The binder covered a surface of the minor capsid protein that ran from the charged face of a helix, across a largely hydrophobic loop, and onto a short strand, with a lysine-bearing loop at its edge. The binder itself was a helical miniprotein of 86 residues. All structures were computational models of the two proteins together, and every outcome was predicted from them rather than measured.

Target sequence: MKCLKIAERVNQWVEKKGLFPFIVYNDLIPYADKDGAALRHDPAPAAQQRYIDGSRLVKWNLTYYIRCKDSEKAREYAYNITSALDGVEIEGEDVDITCEALTLPQFIGKDDKDFTTYSAAIACSYLEE

Starting binder sequence: GSLIMTREEALAMAEEMVEEADLGEYEPFKEEIREAAKEQLATRFKRLEAHGEDEFDEEEVGALFDNVMMSVYLEYEDEIEAAAAQ

Computed backbone of the complex, before any changes:
């Protein structure tokens, strides 16, 4: 795989599934007056494994944040993301990306505009080299 | 405030962005960009309809265009990277 576009590939796959009506933004939602979603990612180097042939399992932890006025919608959307991605292989250029749900949707909080945020955490991995 | 756009208005704006953009190494894939924009817009309006939402504004058209360019990059990565290296 020539580049570390794993979050983008996973999100393109999620976007095609039609699980919610709004666009997923990088890192944070750029507005506060309507429902929205953002995706954050961190490499997880402590979870990486190396194999005898010199290849390694590269892992990314991806977290969707779903913010809705209706808290039940936020939880449902977060659940649908984890349900759709758990156990899925997504086509990469040279190798496939394997996804698994890390947790059930997690309540993050309610803000001062009365919007509720839930998160959906996904581990995505591929073999490098 | 952003204005709510119809499907047709959003498509017209996205097509204008493709026509006015300096595509650079993406130029050979201009038709693929148009087709991806149509597909992603159609999918987006299906999601709006299915979820009872009707809010789609010019800021979202810009974000959709970024997604389109990324989808084309991911599909034609080798060709684009080779052209950029020239």
């Amino acid at each position: 795989m020539k580049c570390l576009k794993i979050a983008e590939r996973v999100n393109q796959w999620v976007e095609k599934k039609g699980l919610f009506p709004f666009i997923v933004y990088n890192d944070l939602i750029p507005y506060a007056d309507k429902d929205g979603a953002a995706l954050r990612h961190d490499p997880a180097p402590a979870a990486q494994q190396r194999y005898i042939d010199g290849s390694r399992l590269v892992k990314w932890n991806l977290t969707y944040y779903i913010r809705c006025k209706d808290s039940e919608k936020a939880r449902e959307y977060a659940y649908n993301i984890t349900s759709a991605l758990d156990g899925v292989e997504i086509e990469g250029e040279d190798v496939d990306i394997t996804c698994e749900a890390l947790t059930l949707p997690q309540f993050i909080g309610k803000d001062d505009k009365d919007f509720t945020t839930y998160s959906a955490a996904i581990a995505c991995s591929y073999l490098e080299e | 405030g952003s204005l709510i756009m119809t499907r047709e208005e959003a498509l017209a704006m996205a097509e204008e962005m493709v026509e006015e953009a300096d595509l650079g190494e993406y130029e050979p894939f201009k038709e693929e960009i148009r087709e991806a924009a149509k597909e992603q817009l159609a999918t987006r309006f299906k999601r709006l309809e299915a979820h009872g939402e009707d809010e789609f504004d010019e800021e979202e058209v810009g974000a959709l265009f970024d997604n389109v360019m990324m989808s084309v990059y991911l599909e034609y990565e080798d060709e684009i990277e080779a052209a950029a290296a020239q």

Initially, the binder's second helix lay against target Glu15 and the stretch from Gly18 to Ile23. Its third helix crossed target Ile23 and Tyr25 and continued past Gln12, Arg9, Glu8 and Lys5. The loop between these helices reached target Lys34. All mutations were made in the binder, and each variant was built on and compared with the baseline, the best design so far. A variant became the baseline only if it ranked better.

## Variant 1: A63I

A63I enlarged a third-helix alanine that rested against target Ile23 and Tyr25. The variant came out behind in the prediction, and its complex could not be modelled reliably. Although isoleucine suits hydrophobic neighbours, the space here may have been too tight for a branched side chain.

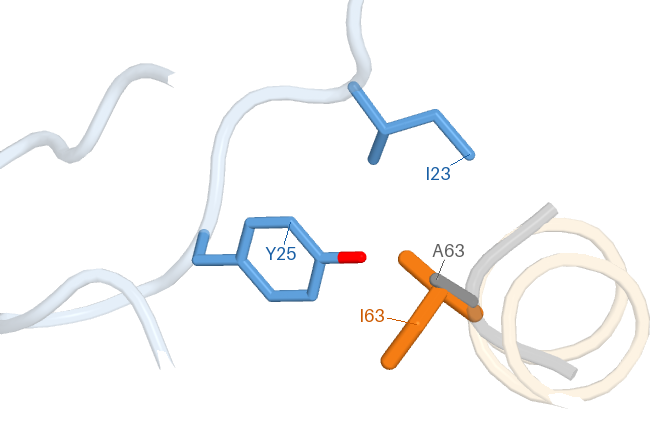
A63I beside target Ile23 and Tyr25, with the old side chain in gray, the new one in orange and target residues in blue. Here and below, any dashes link polar atoms that lie close in one sampled model; some don't hold up in repeat predictions, and the text doesn't count them.

## Variant 2: E60K

E60K reversed the charge of a third-helix glutamate that lay against target Ile23. Predicted affinity fell, and the binder's placement became uncertain. Repulsion from nearby target Lys34 was a plausible cause.

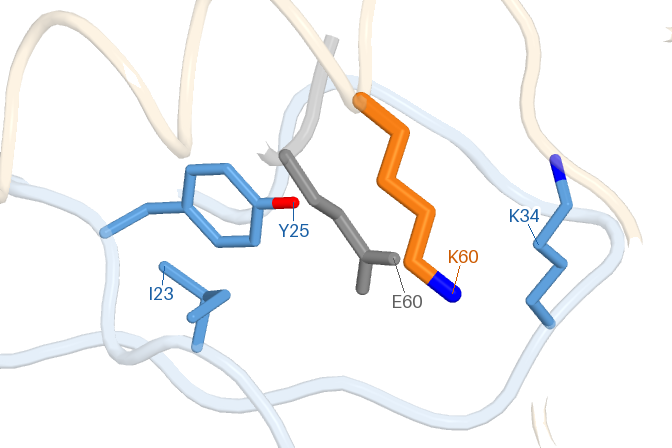
E60K with target Ile23, Tyr25 and Lys34.

## Variant 3: D57A

D57A removed a loop aspartate that formed a salt bridge with target Lys34. The mutation was predicted to be neutral. Alanine only grazed the lysine, suggesting that the bridge had contributed little, as is common for ion pairs exposed to water.

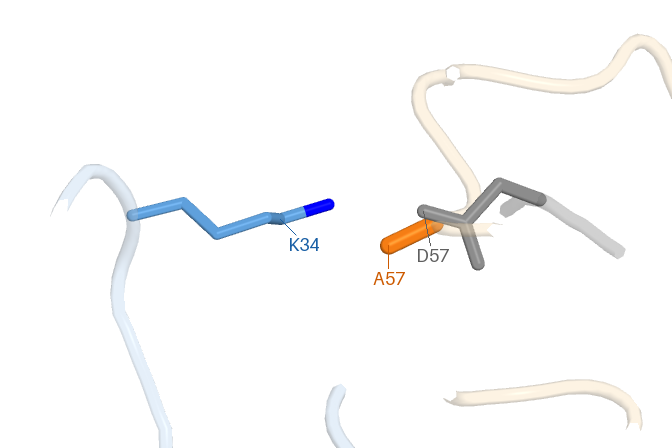
D57A next to target Lys34.

## Variant 4: E77P

E77P replaced a third-helix glutamate that paired with target Arg9 but also sat near the like-charged target Glu93. The ranking was essentially unchanged. Proline lost the salt bridge and made only marginal contact with Glu93. Relief of repulsion may have offset the lost attraction, and any helix distortion carried no evident cost.

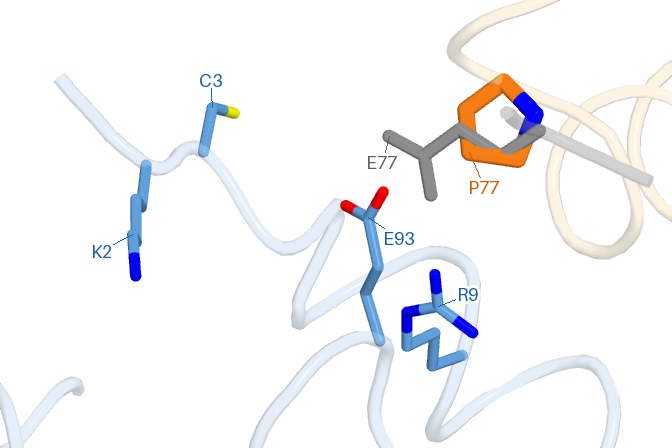
E77P among target Lys2, Cys3, Arg9 and Glu93.

## Variant 5: R44Q/R47S/E55S

R44Q/R47S/E55S altered two second-helix arginines and a loop glutamate with no persistent target contact. Arg44 lay against target Phe22 and Ile23 and hydrogen-bonded to the Phe22 backbone. Arg47 contacted target Gly18 and Phe20, bonding to the latter's backbone, and formed a salt bridge with Glu15. The variant ranked worse and gave no dependable binding geometry. Shorter, uncharged residues may have failed to replace the arginine contacts, although no mutation could be blamed individually.

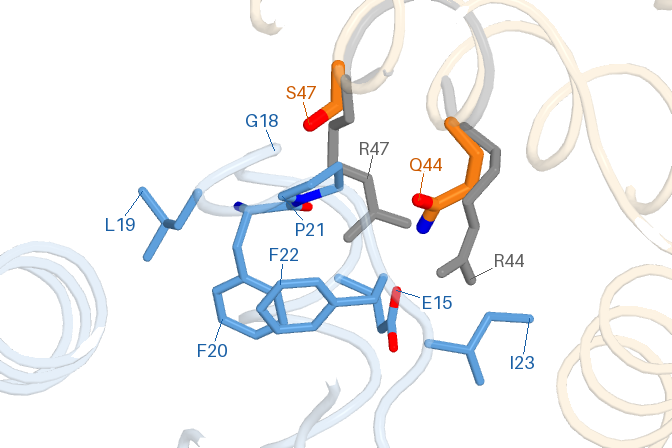
R44Q and R47S near target Glu15 and Gly18 to Ile23, with the variant superimposed on the earlier design's pose.

## Variant 6: R44V/H51E/M70F

R44V/H51E/M70F changed Arg44 at target Phe22 and Ile23, second-helix His51 at target Phe20 and Pro21, and third-helix Met70 at target Glu8. The combination was predicted to be deleterious, and the docking was unresolved. Valine could not supply arginine's hydrogen bond, and glutamate seemed ill-suited to a nonpolar patch, but their effects were inseparable from that of phenylalanine.

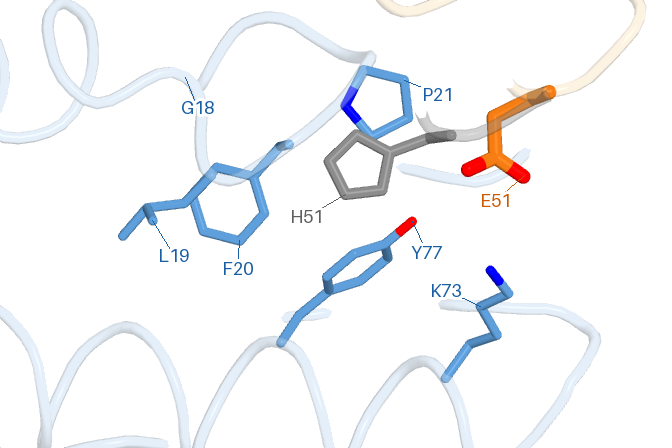
H51E near target Phe20, Pro21, Lys73 and Tyr77.

## Variant 7: R47Y

R47Y exchanged the arginine contacting target Glu15, Gly18 and Phe20 for an aromatic residue. It came out about level with the baseline in the prediction. The pose was uncertain, however, so tyrosine's contacts could not be assigned. The result tentatively suggested that a positive charge was dispensable here.

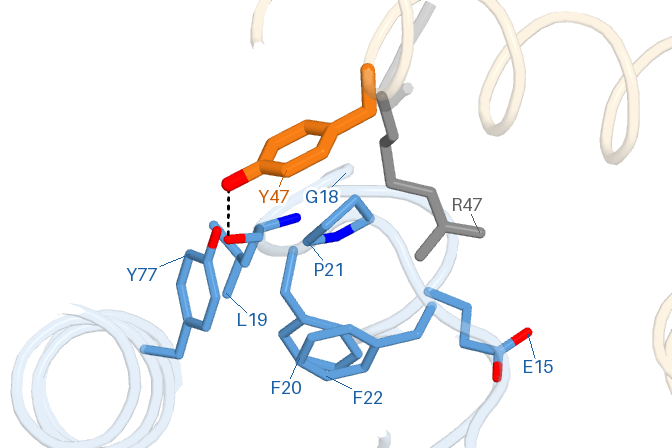
R47Y with target Glu15, Gly18, Phe20 and Pro21.

## Variant 8: R44W/R47H/S71N

R44W/R47H/S71N replaced both arginines along the target's Glu15 to Ile23 stretch, together with a third-helix serine that brushed target Gln12. The result was a predicted loss, without a trustworthy model of the interface. Since position 47 had accepted a ring, bulky tryptophan at 44 was a reasonable suspect, though it was not tested alone.

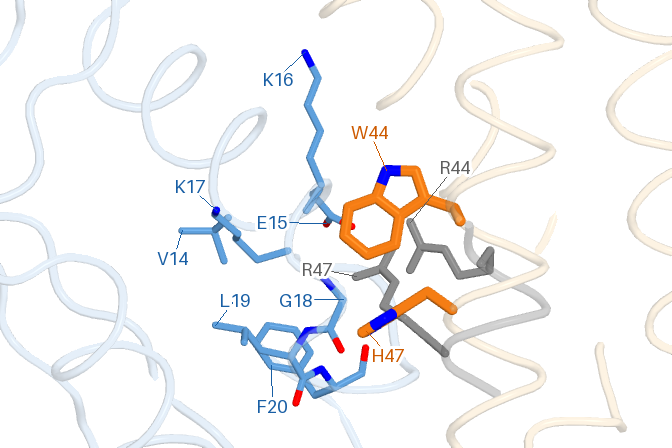
R44W and R47H beside target Val14 to Phe20, with the variant overlaid on the earlier design's pose.

## Variant 9: L74Y

L74Y substituted a third-helix leucine that nestled against target Lys5 and Arg9. Predicted affinity fell, and no well-defined arrangement emerged. Leucine probably fitted the hydrocarbon stems of those side chains better than a larger, rigid ring could.

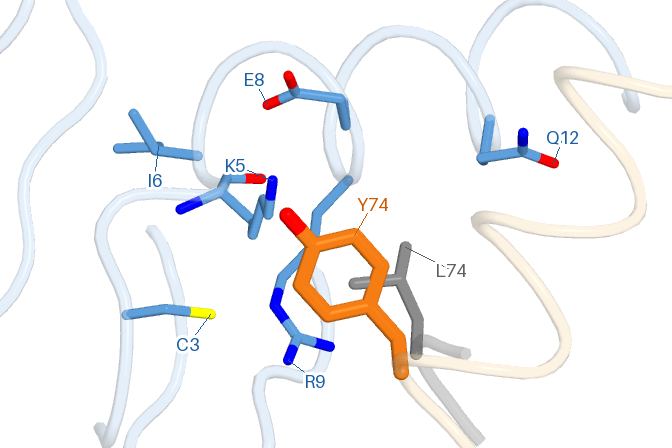
L74Y near target Lys5, Glu8, Arg9 and Gln12, with the variant placed on the earlier design's pose.

## Variant 10: E55T

E55T changed the loop glutamate that lacked a lasting target contact. There was neither a predicted gain nor a loss. Threonine likewise stayed clear of the target, consistent with a side chain that mattered little. Binder Arg47 picked up a contact with target Pro21, to no apparent benefit.

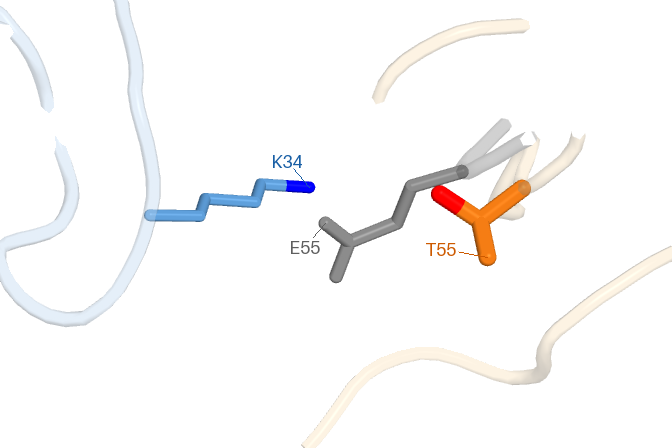
E55T with target Lys34.

## Variant 11: D57E/M70Q/E81D

D57E/M70Q/E81D lengthened the aspartate paired with target Lys34, made the methionine at target Glu8 more polar, and shortened a third-helix glutamate with no stable contact. The variant ranked worse, and its position on the target was poorly defined. The contacts did not explain why these modest changes were costly together.

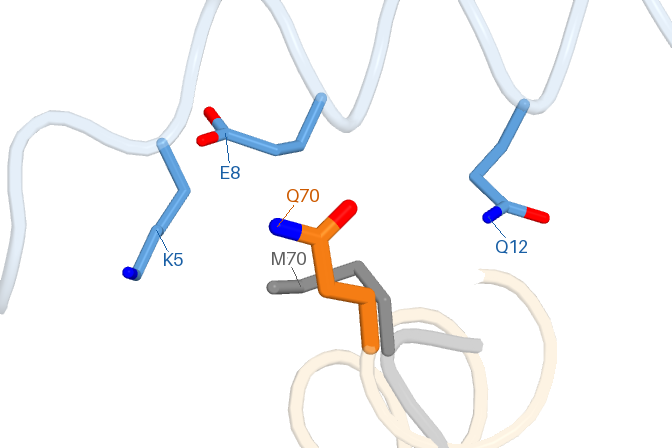
M70Q near target Lys5, Glu8 and Gln12, with the variant superimposed on the earlier design's pose.

## Variant 12: E60D

E60D shortened the glutamate lying against target Ile23 by one methylene group. The variant came out far ahead in the prediction and became the baseline. Asp60 formed a salt bridge with target Lys34 and hydrogen bonds with Tyr25, including one involving backbone. Binder Glu59 also gained a hydrogen bond to Tyr25, and Arg44 reached target Pro21, while Arg47 lost its bond to the Phe20 backbone. The shorter side chain apparently held its charge where it could engage both tyrosine and lysine, which also fitted the earlier loss with E60K.

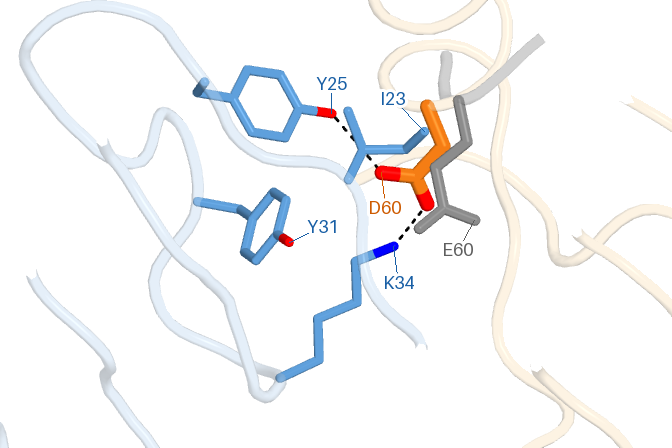
E60D with target Ile23, Tyr25, Tyr31 and Lys34.

## Variant 13: L48V

L48V trimmed a second-helix leucine that only skimmed target Pro21. Predicted affinity fell sharply, and the complex was no longer modelled with confidence. So light a contact did not account for the loss. Valine, which is less favorable in helices, may instead have disturbed the binder's own structure.

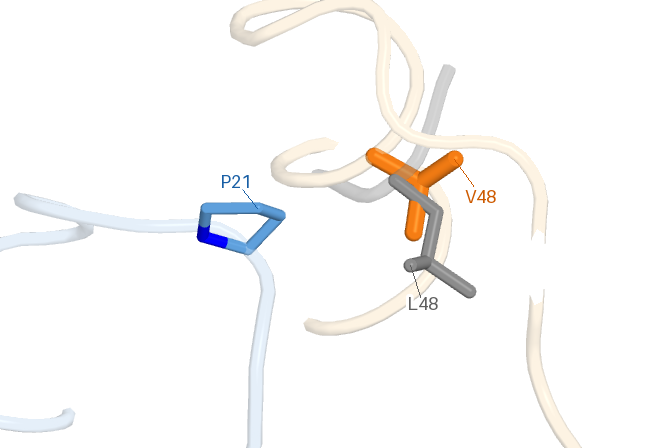
L48V beside target Pro21.

## Variant 14: R47E/D57Y/D60Y

R47E/D57Y/D60Y reversed the charge of the arginine paired with target Glu15 and replaced both aspartates paired with target Lys34, including the one bonded to Tyr25. A large predicted loss followed, with no reliable pose. Repulsion from Glu15 and removal of the Asp60 interactions were both plausible causes, but could not be separated.

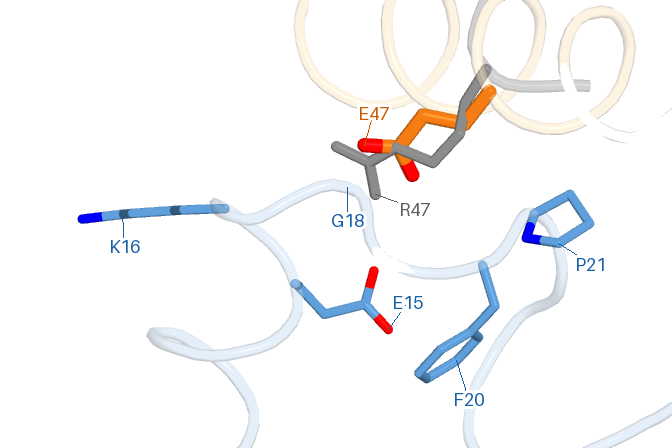
R47E near target Glu15, Lys16, Gly18, Phe20 and Pro21, with the variant overlaid on the earlier design's pose.

## Variant 15: E53D/G62D/E75D

E53D/G62D/E75D introduced three aspartates. Loop residue Glu53 had contacted target Pro21 and paired with target Lys73, while lying close to the like-charged Asp35. Gly62 and Glu75, in the third helix, had no consistent target contacts. The combination was predicted to be strongly beneficial and was carried forward as the baseline.

Asp75 hydrogen-bonded to target Gln12 and formed a salt bridge with Lys16. Asp53 only brushed target Phe22, and Asp62 made no steady contact. The second helix also changed partners: Arg44 gave up target Pro21 and Ile23 and lay against Glu15, Leu48 met Ile23, and His51 met Phe22. The Asp75 interactions offered the most direct explanation, but relief of repulsion at position 53 or the altered packing could also have contributed.

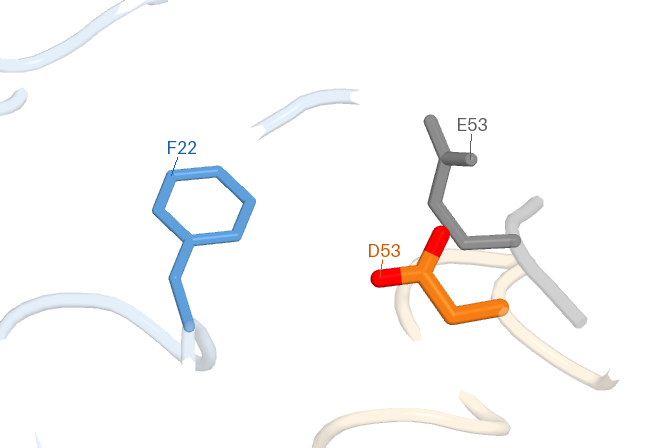
E53D near target Phe22, with the earlier binder superimposed on the variant's pose.

## Variant 16: N67Y

N67Y replaced a third-helix asparagine that hydrogen-bonded to the backbone of target Val24. The variant ranked far worse. Tyrosine instead lay against target Asn11 and Glu15 and bonded to the Asn11 backbone. Binder His51 gained contacts with target Tyr77, and Leu48 with Pro21, but Glu55, Glu59 and Asp60 lost contacts with target Lys34, Pro30 and Ile23, respectively. The ring seemed to have pushed the binder into a less favorable position.

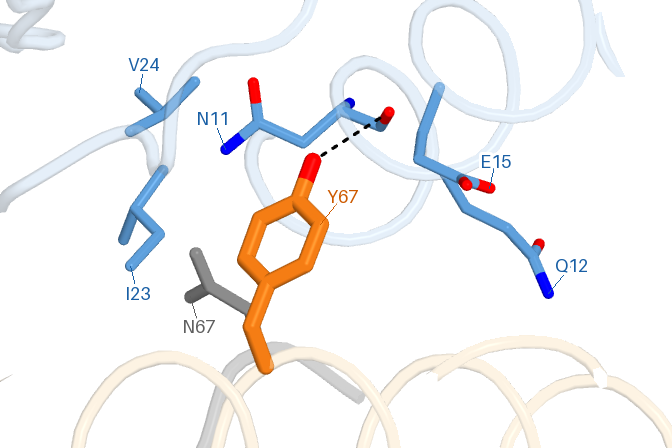
N67Y among target Asn11, Gln12, Glu15, Ile23 and Val24.

## Variant 17: E31G/D60E/D75E

E31G/D60E/D75E put glycine at a second-helix position away from the target and lengthened two aspartates. Asp60 had engaged target Ile23, Tyr25 and Lys34, and Asp75 target Gln12 and Lys16. The variant came out far behind in the prediction. Both glutamates kept their salt bridges but lost the hydrogen bonds to Tyr25 and Gln12, and binder Leu48 and Glu60 no longer packed against Ile23. New hydrogen bonds from binder His51 and Asn67 did not compensate. In agreement with E60D, charge alone appeared insufficient, although glycine may also have weakened its helix.

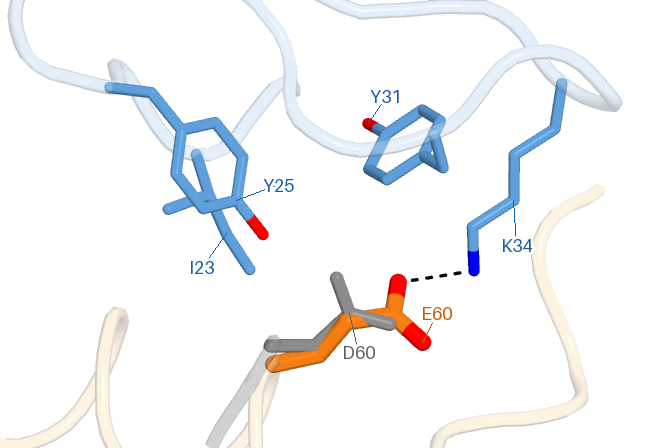
D60E with target Ile23, Tyr25, Tyr31 and Lys34.

## Variant 18: R44L/E59L/E81A

R44L/E59L/E81A made three charged residues nonpolar. Arg44 had paired with target Glu15 and bonded to the Phe22 backbone, Glu59 had rested on target Pro30, and Glu81 had paired with target Lys2 while touching Glu93. Predicted affinity fell steeply, leaving the binding mode uncertain. None of the replacements could maintain the polar interactions, a likely but collective explanation.

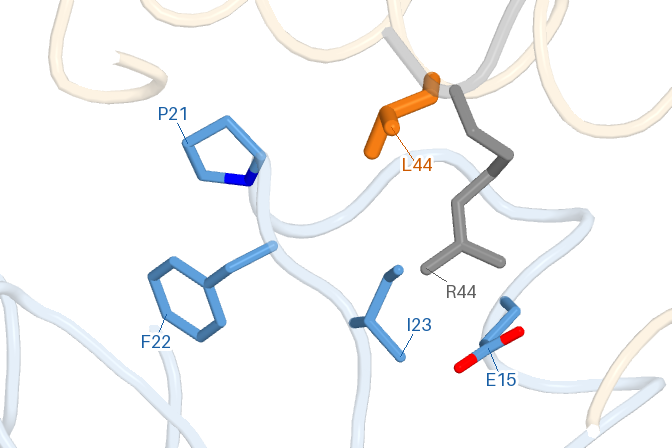
R44L near target Glu15, Pro21, Phe22 and Ile23.

## Variant 19: M70S

M70S shortened the methionine lying against target Glu8. The mutation was predicted to be neutral and was not retained. Serine scarcely reached Glu8, while binder Leu74 gained a contact with target Lys5. Methionine's packing was apparently either minor or readily compensated.

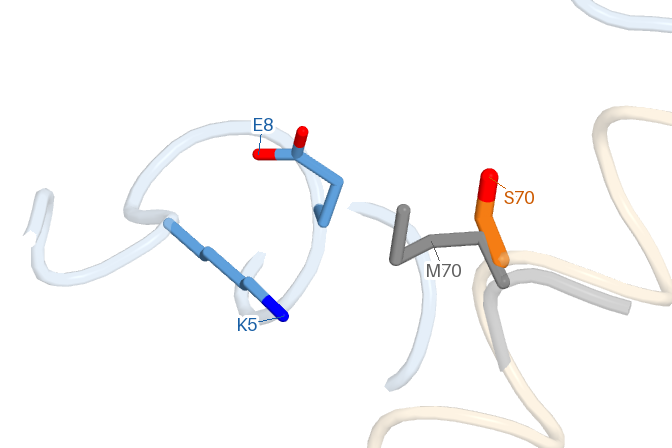
M70S beside target Lys5 and Glu8.

## The resulting design and the target's preferences

The best design was that of variant 15, which carried E53D/E60D/G62D/E75D. It ranked far better than the starting binder, and its interface was predicted with confidence.

Final binder sequence: GSLIMTREEALAMAEEMVEEADLGEYEPFKEEIREAAKEQLATRFKRLEAHGDDEFDEEDVDALFDNVMMSVYLDYEDEIEAAAAQ

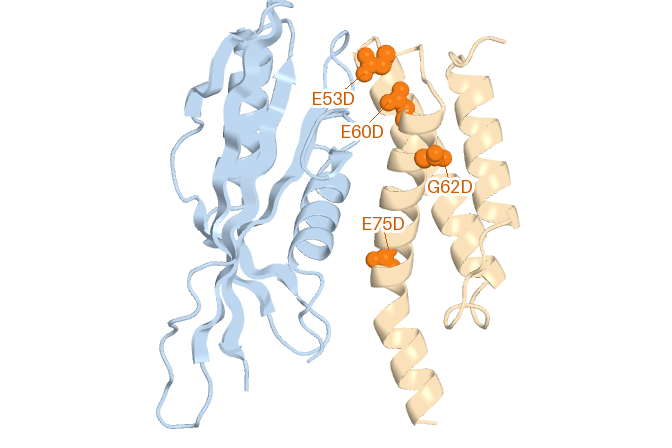
The whole final complex, with the target in pale blue, the binder in pale orange and side chains that differ from the start as orange spheres.

The predictions favored short acidic side chains able to combine a salt bridge with a hydrogen bond. The clearest case was binder Asp60, at target Tyr25 and Lys34. Binder Asp75 made a similar arrangement with target Gln12 and Lys16, although it was never tested alone.

Elsewhere, the models favored a close fit. Binder position 63 preferred alanine to isoleucine against target Tyr25, position 67 preferred asparagine at the target Val24 backbone to tyrosine, and position 74 preferred leucine to tyrosine against the target helix. Binder Leu48, which ended up against target Ile23, was strongly favored over valine. Binder Arg44, linking target Glu15 and the Phe22 backbone, appeared worth keeping, since every variant lacking it ranked worse, though all carried other mutations.

Binder positions 47, 55, 57, 70 and 77 each tolerated a single substitution in the baseline tested, so not every salt bridge was needed. The predictions chiefly argued against added bulk at 63, 67 and 74, valine at 48, and a longer or positively charged side chain at 60.